User: Which surface of the copper resistance protein CopZ, from Pseudomonadota, does this antibody Fv cover?

Target: MPTFDVRGMTCGHCVKAVTASIHELDPAARVDVDLAGGVVKVESDRPAEAIANAIVEAGYEARPVS

Starting Fv: VH: EVQLVESGGGLVQPGGSLRLSCAASGFTLNNVKMNWVRQAPGKGLEWVSYINTSIGITYYADSVKGRFTISRDNAKNSLYLQMNSLRAEDTAVYYCARDPPPGADNRSYGHWGQGTLVTVSS VL: DIQLTQSPSSLSASVGDRVTITCQASQDDDFILNWYQQKPGKAPKLLIYDDSTLKTGVPSRFSGSGSGTDFTFTISSLQPEDIATYYCQQDNFTPPLTFGGGTKVEIK

Folding the sequences together gives this model.
């Protein structure tokens, strides 16, 4: 399950913002956001780079963790 | 410093076409979400179109769907709005904008260009 | 789509007065609300985003509050340079974005 280290998620609406951006890329993705830990886990067939780009487009910094 | 500069407005007859440009500086336009918003004289703000520049997904207001096309050129760091079959009700100042994400304090978001005037008149 | 009803459509107040503008959404869908200031002939300028967060460089006399469907924008002490039209705007992280009808603020 691809995991991303995400910076800049400082509020409750950040979860919906990130989730919506990933769903624009892959509507079937399962997205788990750990706001306090700054971690996003994504179940998707899309490449990790595309998922990281979706998080960046939502307004945050993202790096794959692995 | 972030700037958005719209251009390409002018006077055009009904049924005509016009292409608006939005030059971005201070950020790269290859992985962002961008909007066009317009304002008719003396009226409020109306959303027109959206693009996700990374994956190319676009959306349009019902009033412009089928007539307007949003696009970008990453090499020129520019956003475009192609407007066809123009009508009098399309007369407005057109802005390009990058809306702020929640929770982020950033200088790259919440910026609008100065606008470009489109007048559709016989 | 989320419709925003902004009240009042115009107001007139004295320098130093507290000014309050409301924005009511047609439904609660956990969207964010932004507030913009627009002076005649100028582009809208973001003042407040994510319901209550003040954009960097915006004077502290401006504030936003509320949640769900009921949002309030406040100028704690009106200044002459605050003459403008103010707009609320919702972002539900998918298009369309929608705007309130605007509130024109004047000095009497």
């Amino acid at each position: 399950m691809p995991t991303f280290d995400v910076r800049g998620m400082t509020c409750g609406h950040c979860v919906k913002a990130v989730t919506a951006s990933i769903h624009e890329l892959d509507p079937a993705a399962r997205v788990d956001v750990d706001l306090a830990g700054g971690v996003v886990k994504v179940e998707s067939d899309r490449p990790a780079e595309a998922i990281a780009n979706a998080i960046v487009e939502a307004g945050y910094e993202a790096r794959p963790v692995s | 410093e972030v700037q958005l500069v719209e251009s390409g407005g002018g006077l055009v007859q009904p049924g005509g076409s016009l292409r608006l440009s939005c030059a971005a500086s201070g950020f790269t336009l290859n992985n962002v979400k961008m909007n066009w918003v317009r304002q008719a004289p003396g009226k409020g703000l109306e959303w027109v179109s959206y693009i996700n520049t990374s994956i190319g997904i676009t959306y349009y207001a019902d009033s412009v769907k089928g007539r307007f096309t949003i696009s970008r050129d990453n090499a020129k760091n520019s956003l475009y709005l192609q407007m066809n079959s123009l009508r009098a009700e399309d007369t407005a100042v057109y802005y390009c904008a990058r809306d702020p994400p929640p929770g982020a304090d950033n200088r790259s978001y919440g910026h609008w260009g100065q606008g470009t005037l489109v007048t559709v008149s016989s | 789509d989320i419709q925003l009803t902004q009240s009042p459509s115009s107001l007139s107040a004295s320098v130093g007065d507290r000014v309050t503008i409301t924005c009511q959404a047609s439904q609660d869908d956990d969207f964010i609300l932004n507030w913009y200031q627009q002076k005649p002939g100028k582009a809208p300028k973001l003042l407040i985003y994510d319901d209550s967060t003040l954009k960097t460089g915006v004077p502290s006399r401006f504030s936003g509050s509320g949640s769900g469907t009921d949002f309030t924008f406040t100028i704690s002490s009106l200044q002459p340079e605050d003459i403008a039209t103010y707009y609320c705007q919702q972002d539900n992280f998918t298009p369309p974005l929608t705007f309130g009808g605007g509130t024109k603020v004047e000095i009497k």

Model: It covers a face formed by two helices and their adjoining loops. All structures and binding effects discussed here are computed, and none is measured. Binder residues carry H: or L: for the heavy or light chain, target residues have no prefix, and numbering runs sequentially along each chain.

User: What does L:N92Y do in CDR-L3?

Model: It is expected to reduce affinity sharply. L:N92 hydrogen-bonds to K16, and the much larger tyrosine may not fit there. That is only an inference, since the variant cannot be placed reliably on the target.

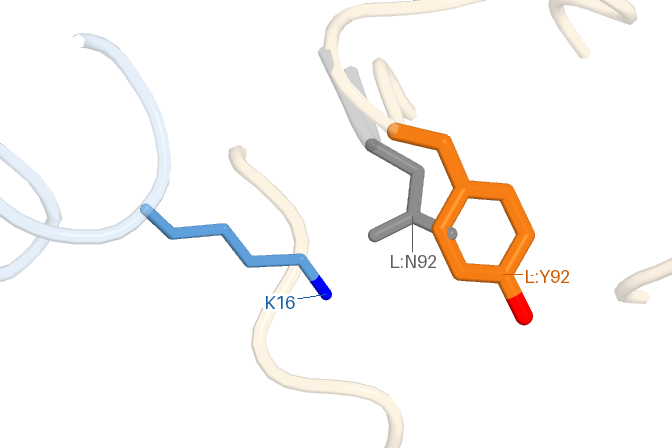
L:N92Y is shown near K16, with the old side chain gray, the new one orange and target residues blue. Dashes in these pictures mark polar contacts in a single prediction; the discussion ignores those that don't recur across predictions.

User: And H:Y50F in CDR-H2?

Model: The predicted effect is strongly negative. H:Y50 rests against E24 and hydrogen-bonds to it. No dependable structure emerges for the variant, but phenylalanine lacks only the hydroxyl, which suggests that this bond matters.

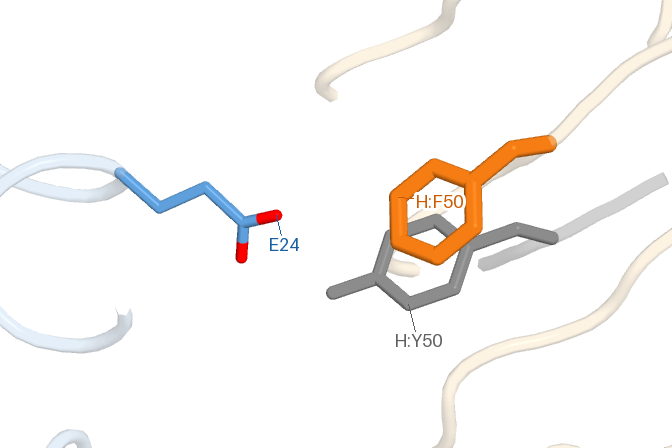
H:Y50F is shown beside the target's E24.

User: What about H:D99S in CDR-H3?

Model: This is expected to enhance affinity, so it becomes the incumbent, the design that later substitutions build on and are compared with. Neither residue touches the target consistently, so contacts do not explain the gain. Removing a charge may help the loop settle.

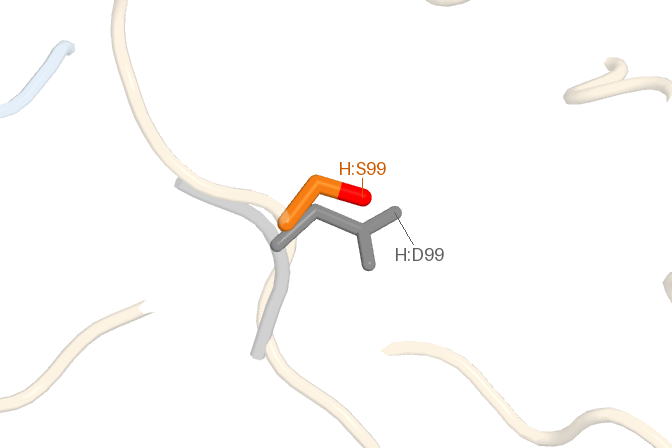
H:D99S is shown with no target residue close enough to draw.

User: How does H:K33R fare in CDR-H1?

Model: It is expected to hurt. Lysine forms a salt bridge with E24, hydrogen-bonds to S21 and lies against E57, whereas arginine keeps only the bridge. Nearby, H:N31 lets go of N53 and H:N52 loses its bond to E57. The broader side chain may unsettle this region, outweighing new contacts such as those between CDR-H3 and A58.

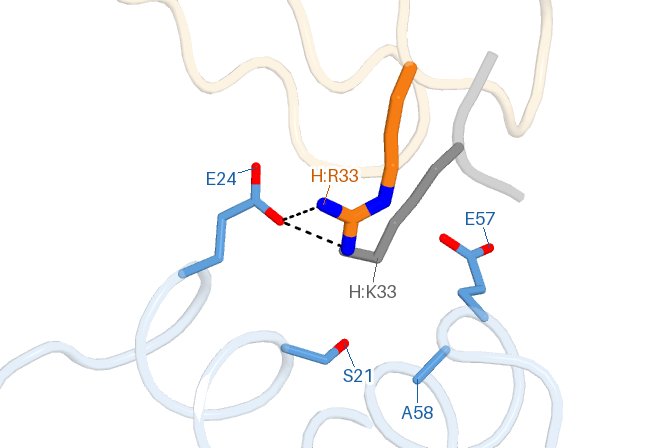
H:K33R is shown with the target's S21, E24, E57 and A58.

User: And L:F93Y in CDR-L3?

Model: The predicted effect is negative. The ring still lies against K16 and A17 and now reaches A20. The hydrogen bond to H13 passes from L:D50 to L:D51, and L:D29 gains a salt bridge with K16. These contacts offer no clear explanation, though a hydroxyl may be costly to bury beside alanines.

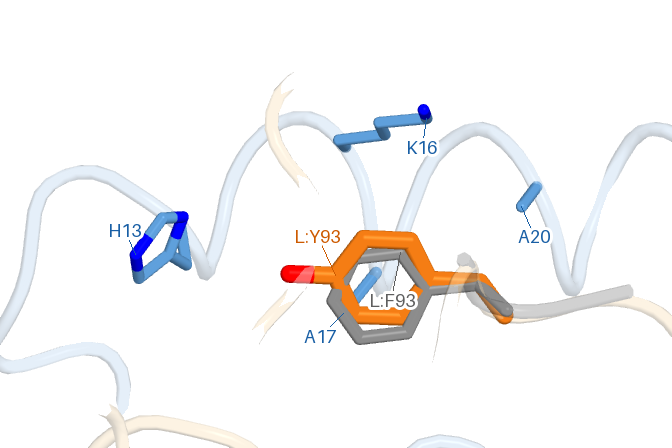
L:F93Y is shown with the target's H13, K16, A17 and A20.

User: What happens with H:N106G in CDR-H3?

Model: It is expected to reduce affinity. Neither residue has a lasting target contact, yet H:Y109 leaves G59 and H:N31 loses its bond to the N53 backbone. Glycine may make the loop too flexible to hold its neighbors in place.

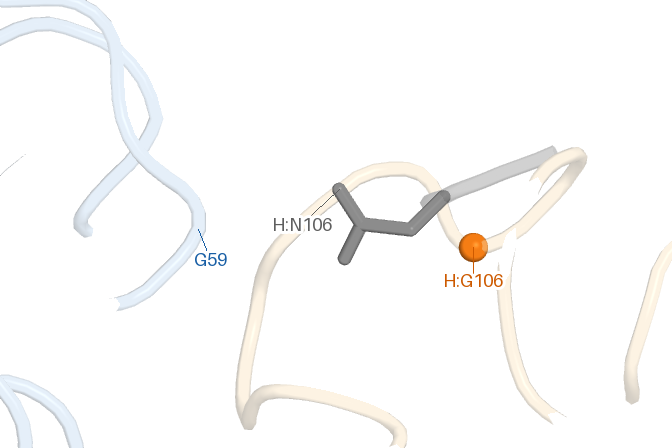
H:N106G is shown with the target's G59.

User: What about H:N31P/L:D50T, in CDR-H1 and CDR-L2?

Model: Together they are expected to help, and both join H:D99S in the incumbent. H:P31 gives up the hydrogen bond to the N53 backbone but touches V56 as well as N53 and E57, plausibly suiting a compact nonpolar ring. L:T50 rests against H13 instead of hydrogen-bonding to it. Elsewhere, H:K33 settles against S21, while H:P102 leaves C11 and L:D30 loses its bond to H13. Neither substitution can be credited alone.

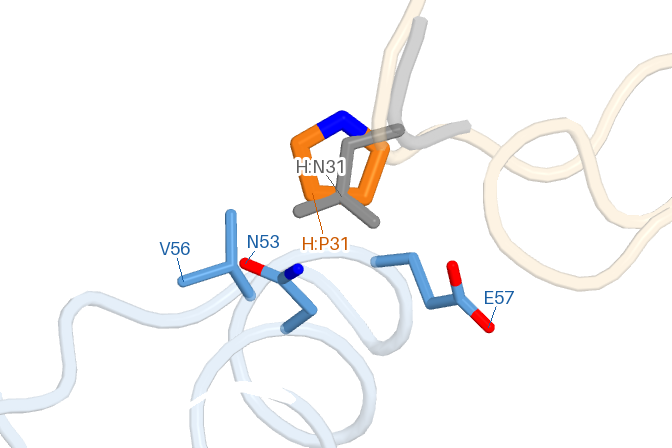
H:N31P is shown with the target's N53, V56 and E57.

User: And H:P31K at that same heavy-chain position?

Model: The predicted effect is negative, so proline stays. Lysine hydrogen-bonds to N53 but abandons V56 and E57, and H:P102 loses its backbone bond to Y60. Since asparagine also bonds to N53, a snug fit along this helix seems more useful than a polar link there.

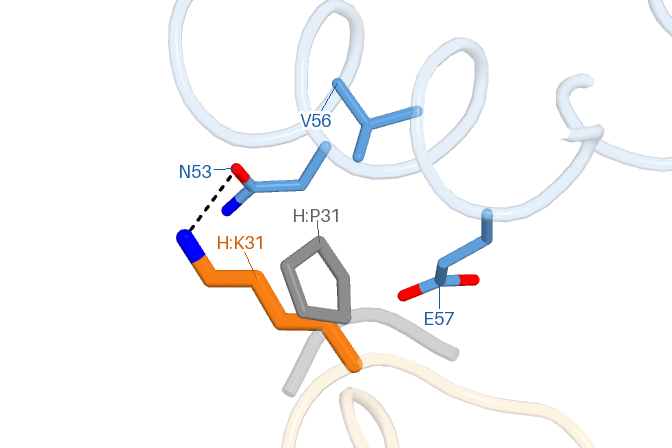
H:P31K is shown with the target's N53, V56 and E57.

User: How does H:S54R do in CDR-H2?

Model: It is expected to hurt. Serine only grazes E57, while arginine forms a salt bridge with it and leans on N53. However, H:P31 loses N53 and V56, and H:K33 loses its bond to S21. The long side chain apparently gains its charge pair by displacing useful neighbors.

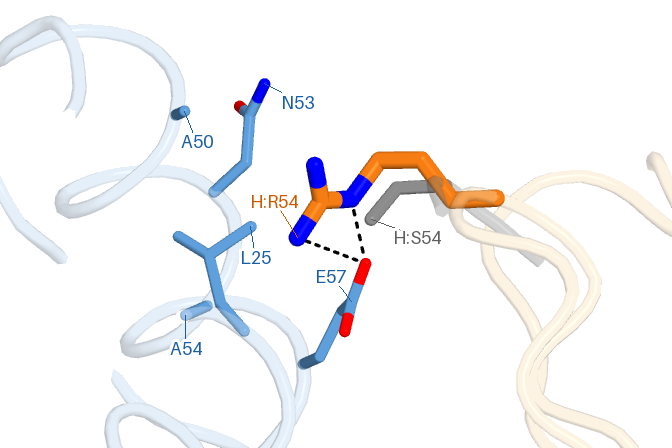
H:S54R is shown among target residues including N53, A54 and E57.

User: What does H:G103L do in CDR-H3?

Model: It is expected to reduce affinity. The glycine backbone hydrogen-bonds to T10, whereas leucine merely brushes G8, M9, T10, C14, G59 and Y60. L:T50 also loses touch with H13. Glycine probably allows a close approach or a backbone shape that leucine cannot match.

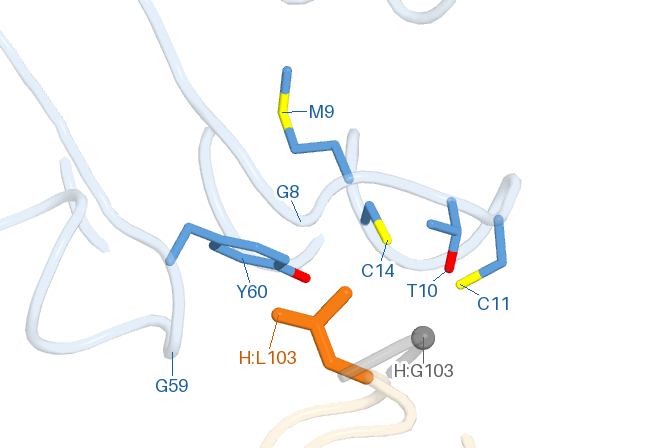
H:G103L is shown among target residues including T10, C14 and Y60.

User: And H:S108P in the same loop?

Model: The predicted effect is about neutral, and the incumbent keeps serine. Neither residue engages the target persistently, and the loop seems to tolerate proline's stiffness without profiting from it.

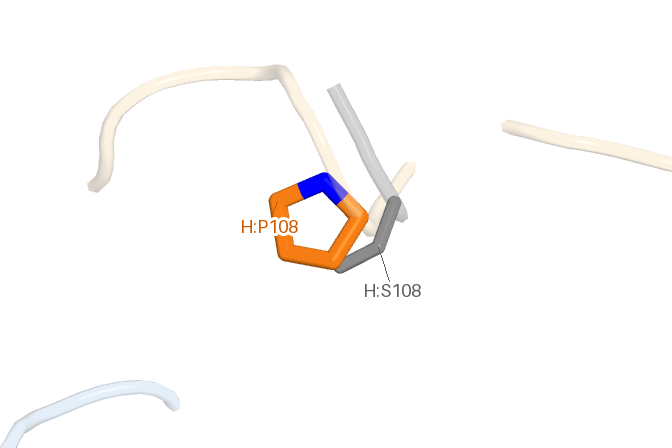
H:S108P is shown with no target residue within drawing range.

User: What about H:N52K in CDR-H2?

Model: It is expected to enhance affinity and is carried forward. Asparagine hydrogen-bonds to E24 and E57. Lysine instead forms a salt bridge with E24, bonds to both the side chain and backbone of S21, and lies against E57. It takes over from H:K33, which loses S21 and E24.

Around it, the H:T53 backbone bonds to E57, H:S54 meets N53 and H:Y59 meets E24. This position may be the better place from which to reach the acidic patch with a positive charge.

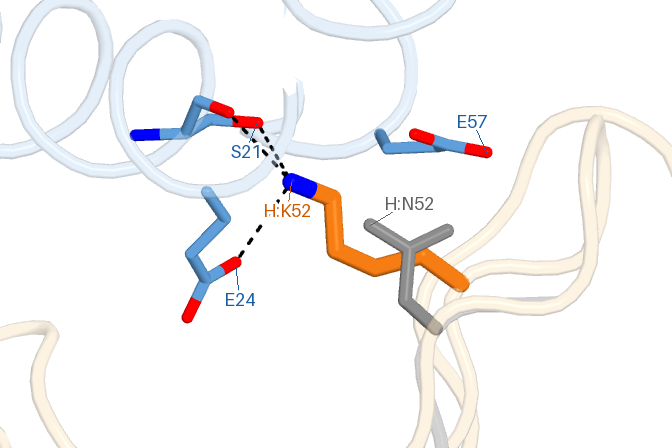
H:N52K is shown with the target's S21, E24 and E57.

User: How does H:K52H compare?

Model: The predicted effect is strongly negative. Histidine touches and hydrogen-bonds to E57 but loses S21 and E24, and the contacts just gained by H:T53 and H:S54 disappear. H:K33 recovers its bridge to E24, apparently without compensating. Like asparagine, histidine lacks lysine's reach and dependable charge, and its rigid ring may also fit poorly.

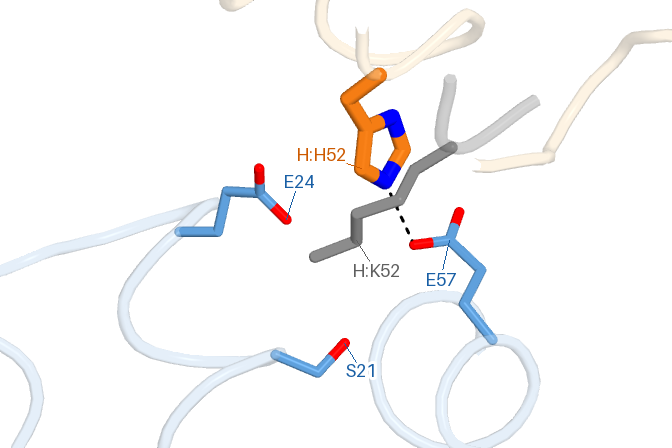
H:K52H is shown with the target's S21, E24 and E57.

User: What happens with H:K33P in CDR-H1?

Model: It is expected to hurt badly. In the incumbent, H:K33 only skims E57, and proline sits more firmly against it. Yet H:Y50 loses its bond to E24, H:K52 its bond to the S21 backbone, and H:P31 its contact with N53, despite new hydrogen bonds from H:Y59 and L:N92. As with arginine, the losses spread to neighbors, suggesting that this lysine helps organize the site.

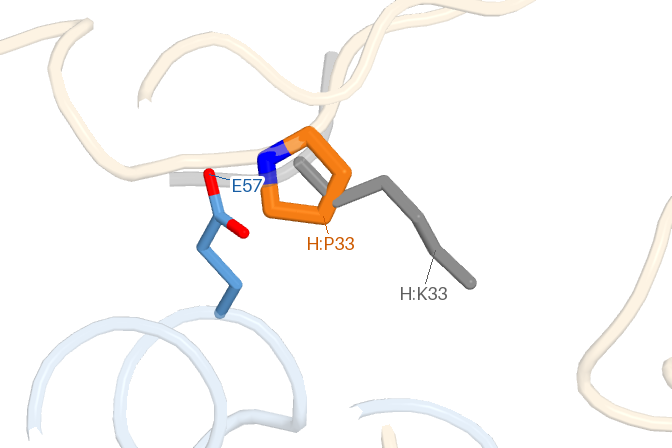
H:K33P is shown beside the target's E57.

User: And L:I32L in CDR-L1?

Model: This is expected to reduce affinity. Both isomers rest against H13, but L:D30 no longer lies against K16. Isoleucine's branch near the backbone may position the loop better, though the contacts give only thin evidence.

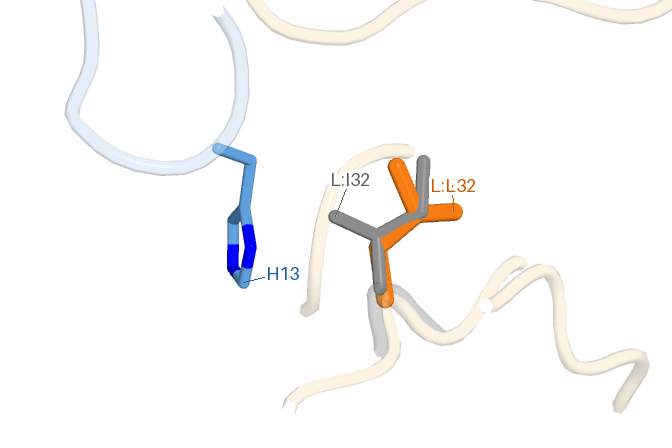
L:I32L is shown beside the target's H13.

User: Which design comes out best overall?

Model: The one carrying H:N31P/H:N52K/H:D99S/L:D50T. It is predicted to bind far better than the starting Fv, and its interface is modelled with confidence.

Final Fv: VH: EVQLVESGGGLVQPGGSLRLSCAASGFTLNPVKMNWVRQAPGKGLEWVSYIKTSIGITYYADSVKGRFTISRDNAKNSLYLQMNSLRAEDTAVYYCARSPPPGADNRSYGHWGQGTLVTVSS VL: DIQLTQSPSSLSASVGDRVTITCQASQDDDFILNWYQQKPGKAPKLLIYTDSTLKTGVPSRFSGSGSGTDFTFTISSLQPEDIATYYCQQDNFTPPLTFGGGTKVEIK

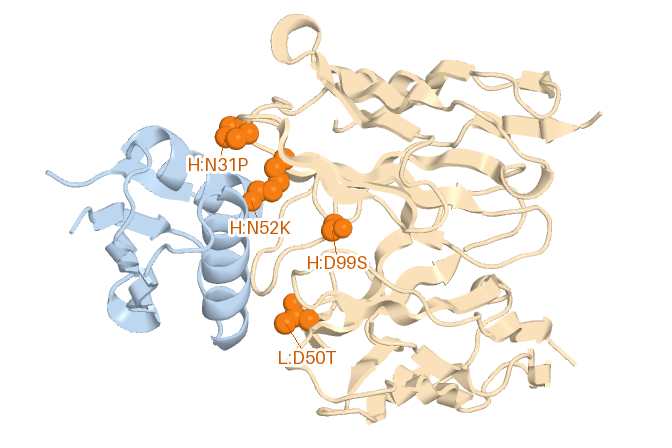
The whole final complex is shown with the target pale blue, the binder pale orange and the substituted side chains as orange spheres.

User: What does this target want from a binder?

Model: The predictions favor a long, flexible positive side chain, H:K52, reaching S21 and E24, with the H:Y50 hydroxyl also bonding to E24. Along N53, V56 and E57 they favor compact residues, H:P31 and H:S54, although proline's gain over asparagine is seen only together with L:D50T.

In CDR-H3, the preferred design sets H:P101 and H:Y109 against G59, bonds the backbones of H:P102 and H:G103 to Y60 and T10, and has serine rather than aspartate at H:99. The light chain covers H13, K16 and A17 with the nonpolar L:I32 and L:F93, while the CDR-L1 backbone bonds to K16.

The predictions disfavor bulk at H:54, H:103 and L:92, glycine at H:106, and arginine or proline at H:33. They also caution against assuming that a similar side chain is harmless, or that a new contact helps when its neighbors lose theirs.